# Editing a helical minibinder against L-dopachrome isomerase

A surface that mixes hydrophobic and polar groups poses a chemical problem: a binder has to cover the greasy parts while compensating any polar group that it cuts off from water. This site on L-dopachrome isomerase from Polyporaceae was such a surface, with helices presenting leucine, valine and phenylalanine among serines, a glutamine and charged residues.

Target sequence: MPFLELRTNVTVEDPKAFCLQFSKLAAEVLGKPETYISVHLDQGKPLTFAGSFEPAFLLTIMGLGFTEEGNSQIASVVFKFLKEKLNIPGDRGYIHFIDPGPHWIGFNNTTVAQFRKQ

Starting minibinder: NKRERRRLLREIRRLQKRLFRLFRRLERLEQSGGPGAEEEMRKVEKEIEKTQKELEKVLDKYFATQ

Backbone model:
Amino acid sequence: MPFLELRTNVTVEDPKAFCLQFSKLAAEVLGKPETYISVHLDQGKPLTFAGSFEPAFLLTIMGLGFTEEGNSQIASVVFKFLKEKLNIPGDRGYIHFIDPGPHWIGFNNTTVAQFRKQ
Amino acid sequence: NKRERRRLLREIRRLQKRLFRLFRRLERLEQSGGPGAEEEMRKVEKEIEKTQKELEKVLDKYFATQ
């Protein structure tokens, strides 16, 4: 059920290829089937970080079962990916981990809590 | 190979856990500030740097493995 929403002032040359690459990485590092992963890229828009428009990002990762230790692993991998693919340094973006609980996410005409019981 | 990538992800988690312990140790030393705290803080900072370098090597391997 995870989704990833990346906002960046960087323009991505091949945005579809980027999203597909990010989707495969996310499935692996989150330990979830890619069939439950969604990636949204909002690129090339004004974004400041530390008072400048140098390359930067804001990333939201919504998912279930996040832990402090797991989030550190995910962050290390994702920061490396964004540095290599978009040349954004790790000190110019935040990753927001959201674990809303399964009763607060809808999917397939019901909540995730009810869907998982089926 | 998928088994190797999972092994590398576990190693990344282990190194991140170690970094958390080291950073908490450093914070406690800063707050207490007693005699010898500065030398112990230098030792912890060296271990942090070493662990960060090890983590970067493991990340490089993970992204080089398919």
């Amino acid at each position: 059920m995870p989704f990833l929403e990346l906002r960046t002032n960087v323009t991505v040359e091949d945005p579809k290829a980027f999203c597909l690459q990010f989707s495969k990485l996310a499935a692996e590092v989150l330990g979830k089937p890619e069939t439950y992963i969604s990636v949204h890229l909002d690129q090339g828009k004004p974004l400041t970080f530390a008072g400048s428009f140098e390359p930067a990002f804001l990333l939201t990762i919504m998912g279930l079962g996040f832990t402090e230790e797991g989030n550190s692993q995910i962050a290390s991998v994702v920061f490396k990916f964004l540095k290599e693919k978009l040349n954004i340094p790790g000190d110019r973006g935040y990753i927001h981990f959201i674990d809303p609980g399964p009763h607060w996410i809808g999917f397939n005409n019901t909540t995730v809590a009810q869907f998982r019981k089926q | 190979n998928k088994r190797e990538r999972r092994r590398l992800l576990r190693e990344i988690r282990r190194l991140q856990k170690r970094l958390f312990r080291l950073f908490r140790r450093l914070e406690r030393l800063e707050q207490s500030g007693g005699p010898g705290a500065e030398e112990e803080m230098r030792k912890v900072e060296k271990e942090i740097e070493k662990t960060q370098k090890e983590l970067e090597k493991v990340l490089d391997k993970y992204f080089a493995t398919q």

The 66-residue binder met the site with two helices, and each candidate was made by editing the running best. All structures and binding outcomes described here were predicted by computation, and none was measured in an experiment.

## Candidate 1: F20M/E56V

In the starting binder, F20 on the first helix lay against target E68, and E56 on the second formed a salt bridge with target K80. With both replaced, the modelled interaction got weaker. No reliable pose emerged, so the loss of the ring and the loss of the charge were both possible causes. The start remained the running best.

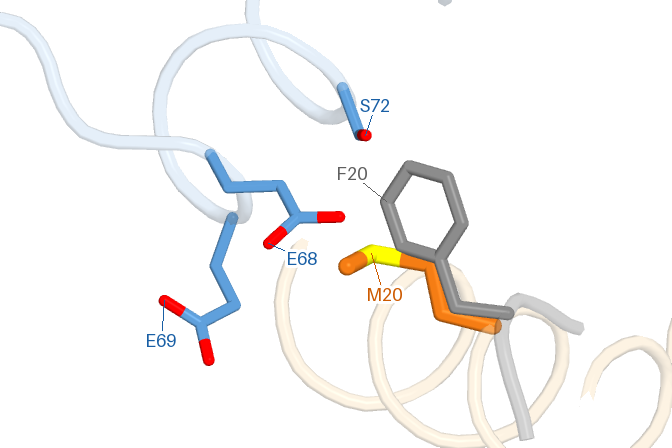
The F20M edit, with the old side chain in gray, the new one in orange, and target E68, E69 and S72 in blue. These views use one predicted model apiece and draw its polar contacts as dashes; the description keeps to bonds found in a majority of the models.

## Candidate 2: R13Y/L55F

Binder R13 rested on target Q73, while binder L55 only grazed target S76. Placing aromatic rings at both positions was computed to be unfavorable, and the pair was dropped. The binder could not be placed with confidence, leaving no contacts to show which edit was responsible.

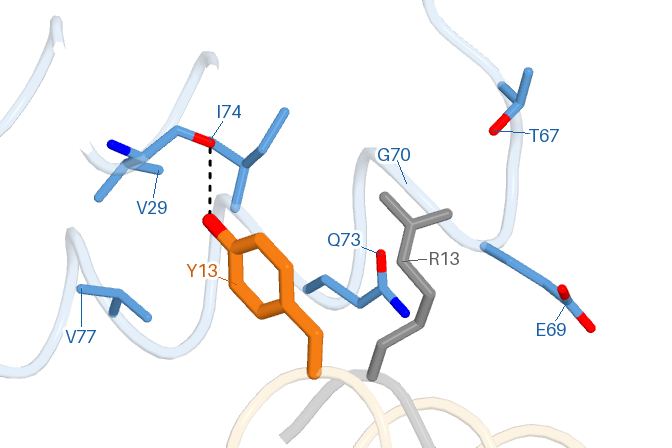
R13Y among target residues including V29, E69, Q73 and V77.

## Candidate 3: L9M

Binder L9 touched target E28, V29 and Q73, and its backbone hydrogen-bonded to Q73. Methionine left the modelled interaction about as strong as before. M9 exchanged the Q73 contacts for target V77, and binder R13 gained hydrogen bonds to the target backbone at E28 and V29, but binder R5 and Y62 lost packing against E28. Gains and losses may have cancelled, and the edit was not kept.

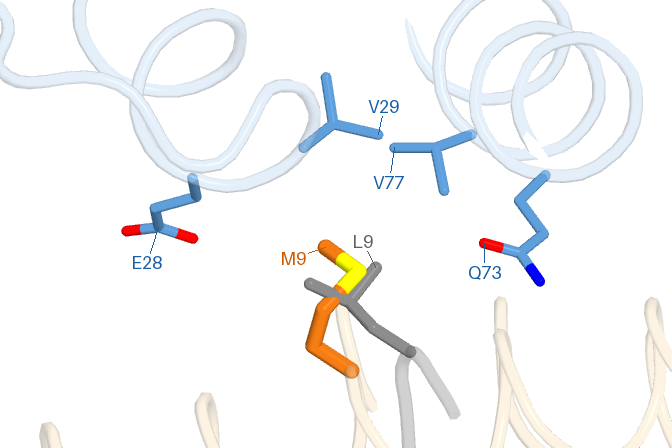
L9M beside target E28, V29, Q73 and V77.

## Candidate 4: L9M/Q16N

The same replacement of L9 came with a shortening of binder Q16, which had leaned on target S72 and hydrogen-bonded to S76. The modelled interaction got stronger, and this became the running best.

M9 again reached target V77, while N16 kept the S76 hydrogen bond and lay against Q73. Since L9M alone had been neutral, the gain pointed to Q16N, at least alongside methionine. Asparagine carries the same amide on a shorter stem, so it may have given up less flexibility to make the bond.

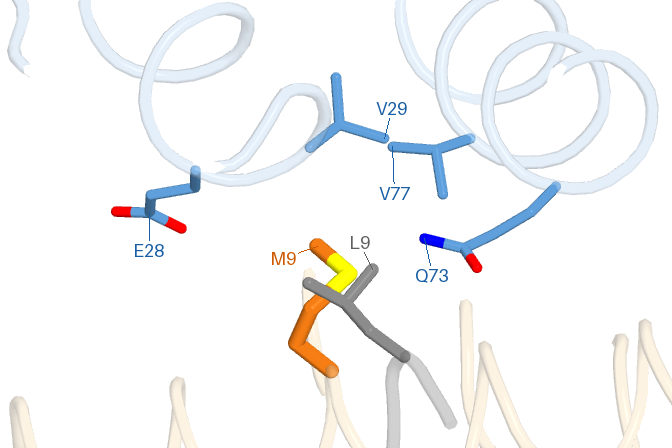
The L9M edit of this pair, with target E28, V29, Q73 and V77.

## Candidate 5: F20V

In the running best, the ring of binder F20 lay across target E68 and E69. Trimming it to valine was computed to be highly favorable, and the edit was carried forward.

V20 still touched both glutamates. Binder N16 added packing and a hydrogen bond with target S72, and binder L59 regained contact with target S76, although binder R13 lost its bond to the backbone of target E28. A compact side chain probably let the helices settle closer to the serines, and it may have left the carboxylates better solvated.

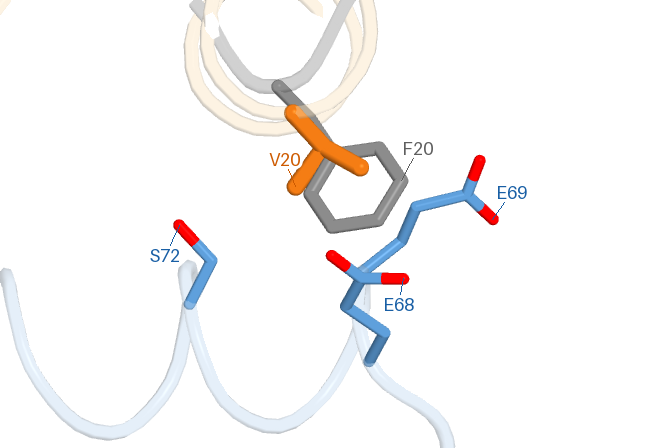
F20V next to target E68, E69 and S72.

## Candidate 6: N16Q/V20L

Binder N16 hydrogen-bonded to target S72 and S76, and binder V20 met target E68 and E69. Adding a carbon to each made the modelled interaction much weaker, so neither edit was kept. Q16 still bonded to S76, but its bond to S72 now went to the backbone, while L20 touched the same glutamates. The extra length may have spoiled a close fit, though this pair could not show at which position.

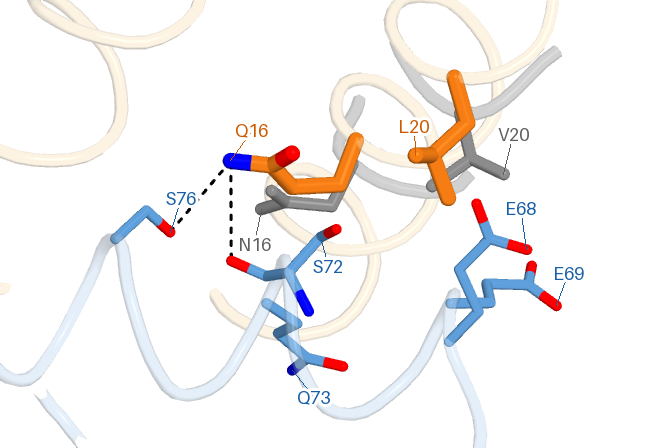
N16Q/V20L with target E68, E69, S72, Q73 and S76.

## Candidate 7: L55I/E56D

On the binder's second helix, L55 brushed target S76 and E56 paired with target K80. These conservative edits were computed to be roughly neutral, and the running best stood. I55 stayed at the margin and D56 preserved the salt bridge, suggesting that the flexible lysine could accommodate either acid.

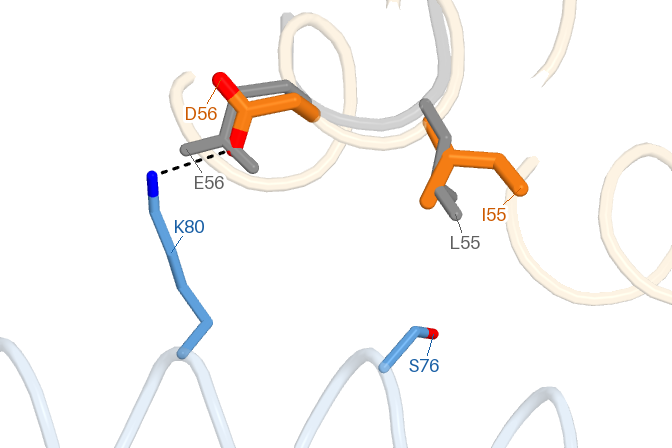
L55I/E56D near target S76 and K80.

## Candidate 8: R13Y

Binder R13, still resting on target Q73, was now replaced on its own. The modelled interaction got stronger, and tyrosine joined the running best.

Y13 covered target E69 as well as Q73, and binder M9 gained packing and a backbone hydrogen bond with Q73. A broad, rigid ring plausibly gave the carbon stems of these polar residues a better surface to lie on. The result cast suspicion on L55F in candidate 2, although the surrounding binder had also changed since then.

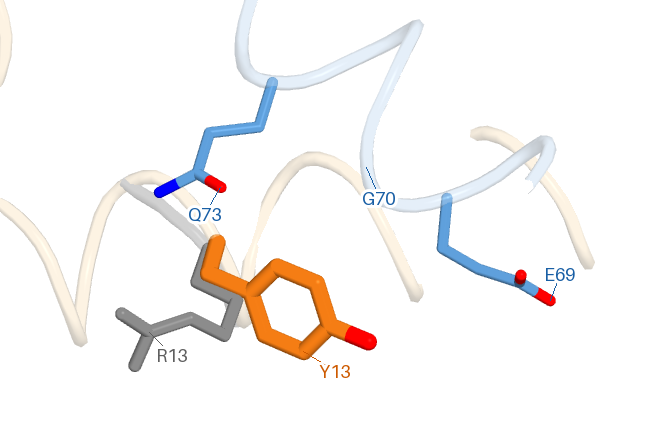
R13Y alongside target E69, G70 and Q73.

## Candidate 9: M9F

Binder M9 now spanned target E28, V29, Q73 and V77. Phenylalanine there was computed to be unfavorable and was discarded. F9 held on to V29 and Q73 but lost E28 and V77, and binder Y62 came away from target L25. The stiff ring apparently could not follow a surface that methionine could bend along.

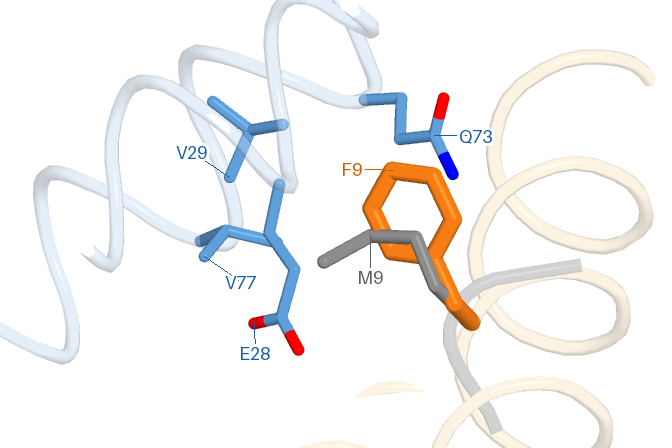
M9F facing target E28, V29, Q73 and V77.

## Candidate 10: E45R/Q52N

Neither E45 nor Q52, both on the binder's second helix, had a lasting contact with the target. The modelled interaction was essentially unchanged, and the edits were left behind. R45 and N52 also found no partner, which probably explained why even a charge reversal mattered so little.

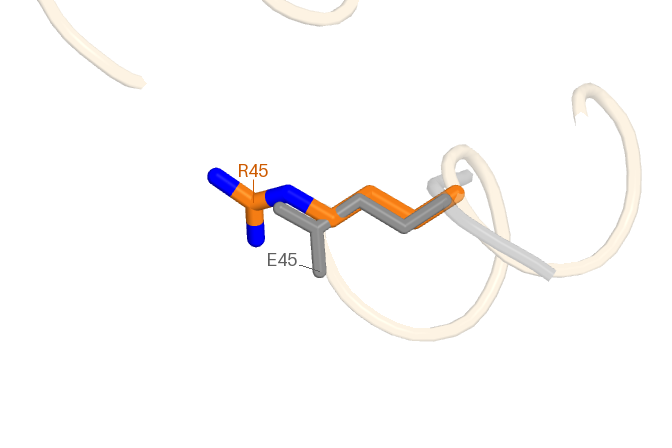
E45R, with no target residue close enough to be drawn.

## Candidate 11: Y13Q/F63V

Binder Y13 covered target E69 and Q73, while binder F63 nestled among target L25, V77, K80, F81 and E84. Removing both rings was computed to be strongly unfavorable, and the running best kept them.

Q13 touched only Q73, and V63 no longer reached L25 or V77. Binder M9 also lost target V77, and binder R24 lost a salt bridge with target E69. New contacts from binder Y62 and Q66 evidently did not compensate. Poorer coverage of the hydrophobic patch was a likely cost, but the two edits' shares could not be separated.

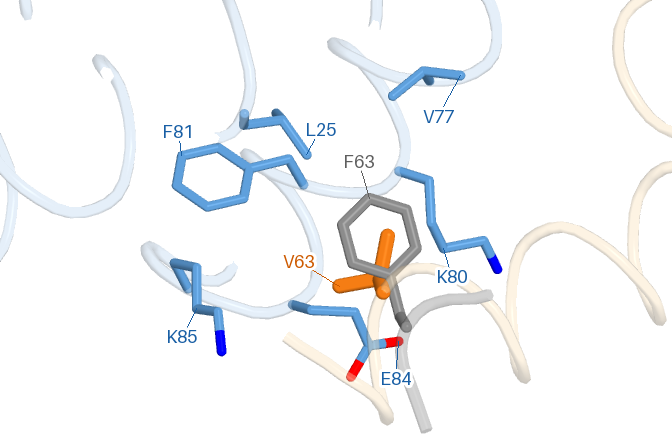
F63V among target L25, V77, K80, F81, E84 and K85.

## Candidate 12: G34L

G34 sat in the loop between the binder's helices, without a regular partner on the target. Leucine made no appreciable difference to the modelled interaction and was not retained. L34 likewise stayed off the target, so its added hydrophobic surface presumably had nothing there to cover.

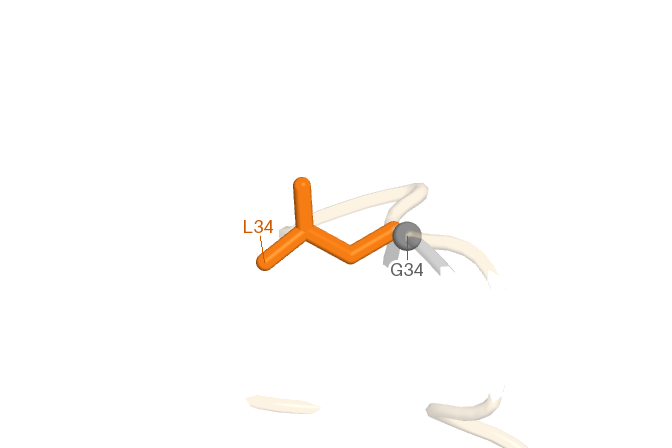
G34L, with no target residue within drawing range.

## Candidate 13: E38A

Binder E38, on the second helix, made no persistent target contact. The change to alanine was computed to be about neutral, and the running best stayed. A38 was equally uninvolved, suggesting that this charge contributed little to the interface.

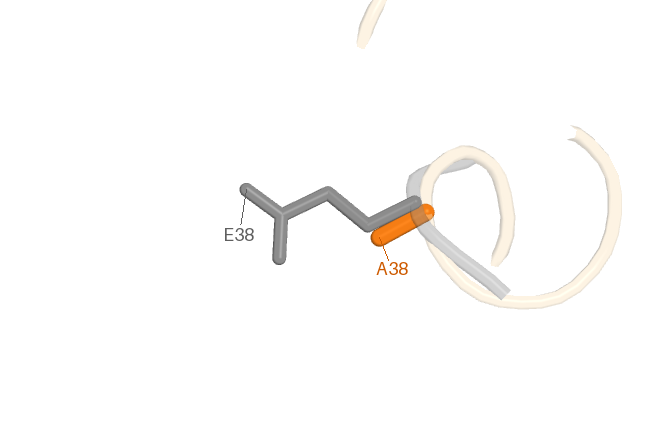
E38A, too far from the target for any of its residues to appear.

## Candidate 14: N16Q

Binder N16 hydrogen-bonded to target S72 and S76 and lay against Q73. With glutamine restored as the only edit, the modelled interaction got far weaker, so asparagine stayed.

As in candidate 6, Q16 kept S76 but bonded to the backbone of S72. Binder R24 also lost its salt bridge with target E69. The longer side chain probably fitted the space by the serines poorly. N16Q could therefore have accounted for candidate 6 by itself, leaving the effect of V20L unresolved.

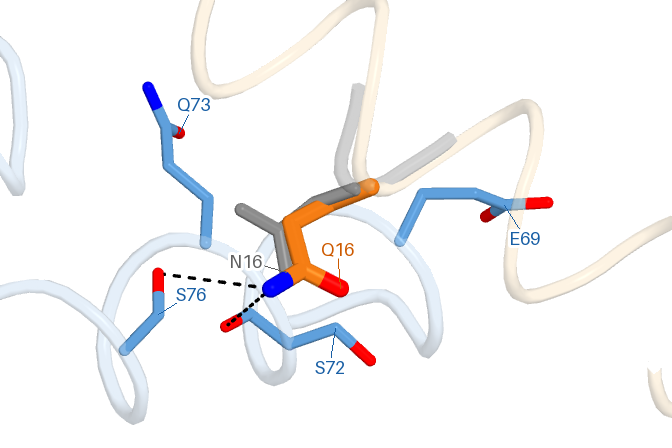
N16Q with target E69, S72, Q73 and S76.

## Candidate 15: K2A/Y62F

Binder K2 had no stable target contact, whereas binder Y62 touched target L25 and hydrogen-bonded to E28. The modelled interaction held about level, and the pair was not adopted. A2 remained free, and F62, lacking the hydroxyl, lay against both L25 and E28. The hydrogen bond seemed dispensable, perhaps because packing replaced it.

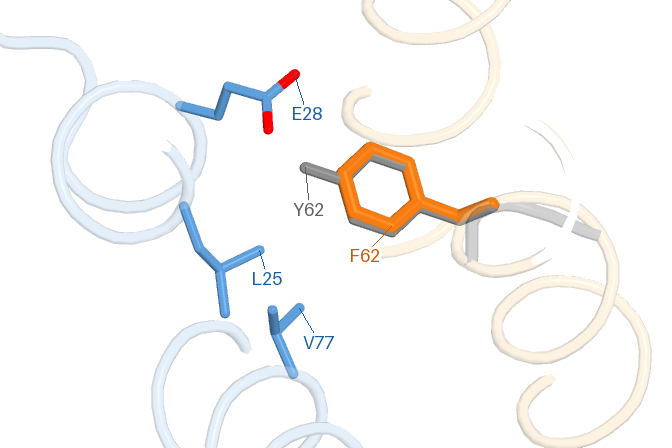
Y62F beside target L25, E28 and V77.

## Candidate 16: I12K/L59M

Binder I12 and L59 both met target V77, with L59 also touching target S76 and K80. The pair of edits was computed to be very unfavorable and was rejected. The pose was too uncertain for contacts to explain why. Burying a lysine charge beside V77 was a plausible cause, but the methionine could also have contributed.

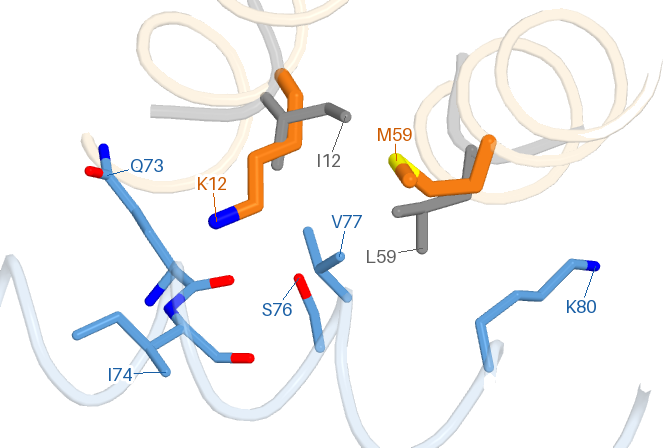
I12K/L59M with target Q73, I74, S76, V77 and K80.

## The resulting design: L9M/R13Y/Q16N/F20V

Candidate 8 was the best overall, with a confidently predicted interface and a modelled interaction far stronger than that of the start.

Final sequence: NKRERRRLMREIYRLNKRLVRLFRRLERLEQSGGPGAEEEMRKVEKEIEKTQKELEKVLDKYFATQ

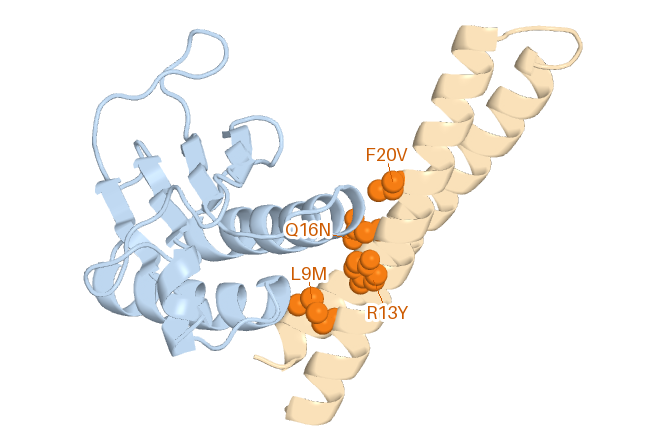
The whole final complex, with the target in pale blue, the binder in pale orange and the side chains of L9M/R13Y/Q16N/F20V as orange spheres.

## What this target wants from a binder

On the binder's first helix, the predictions favored a short amide at position 16 for target S72 and S76, compact valine at 20 against target E68 and E69, and tyrosine at 13 across target E69 and Q73. Position 9 suited an aliphatic chain near target V29, with methionine and leucine about equal when compared directly.

The favored design also covered the target's L25, V77 and F81 patch with binder I12, L59, Y62 and F63. Around it, binder R5 paired with target E28, binder R24 with target E68 and E69, and binder E56 and D60 with target K80. None of these binder residues was edited alone, so their individual worth was less certain.

The predictions argued against glutamine at 16 and phenylalanine at 9 or 20, against shrinking 13 and 63 together, and against combining lysine at 12 with methionine at 59. Edits away from the interface changed little. The computed gains came from matching side-chain length and shape to the target's polar stretch between E68 and S76.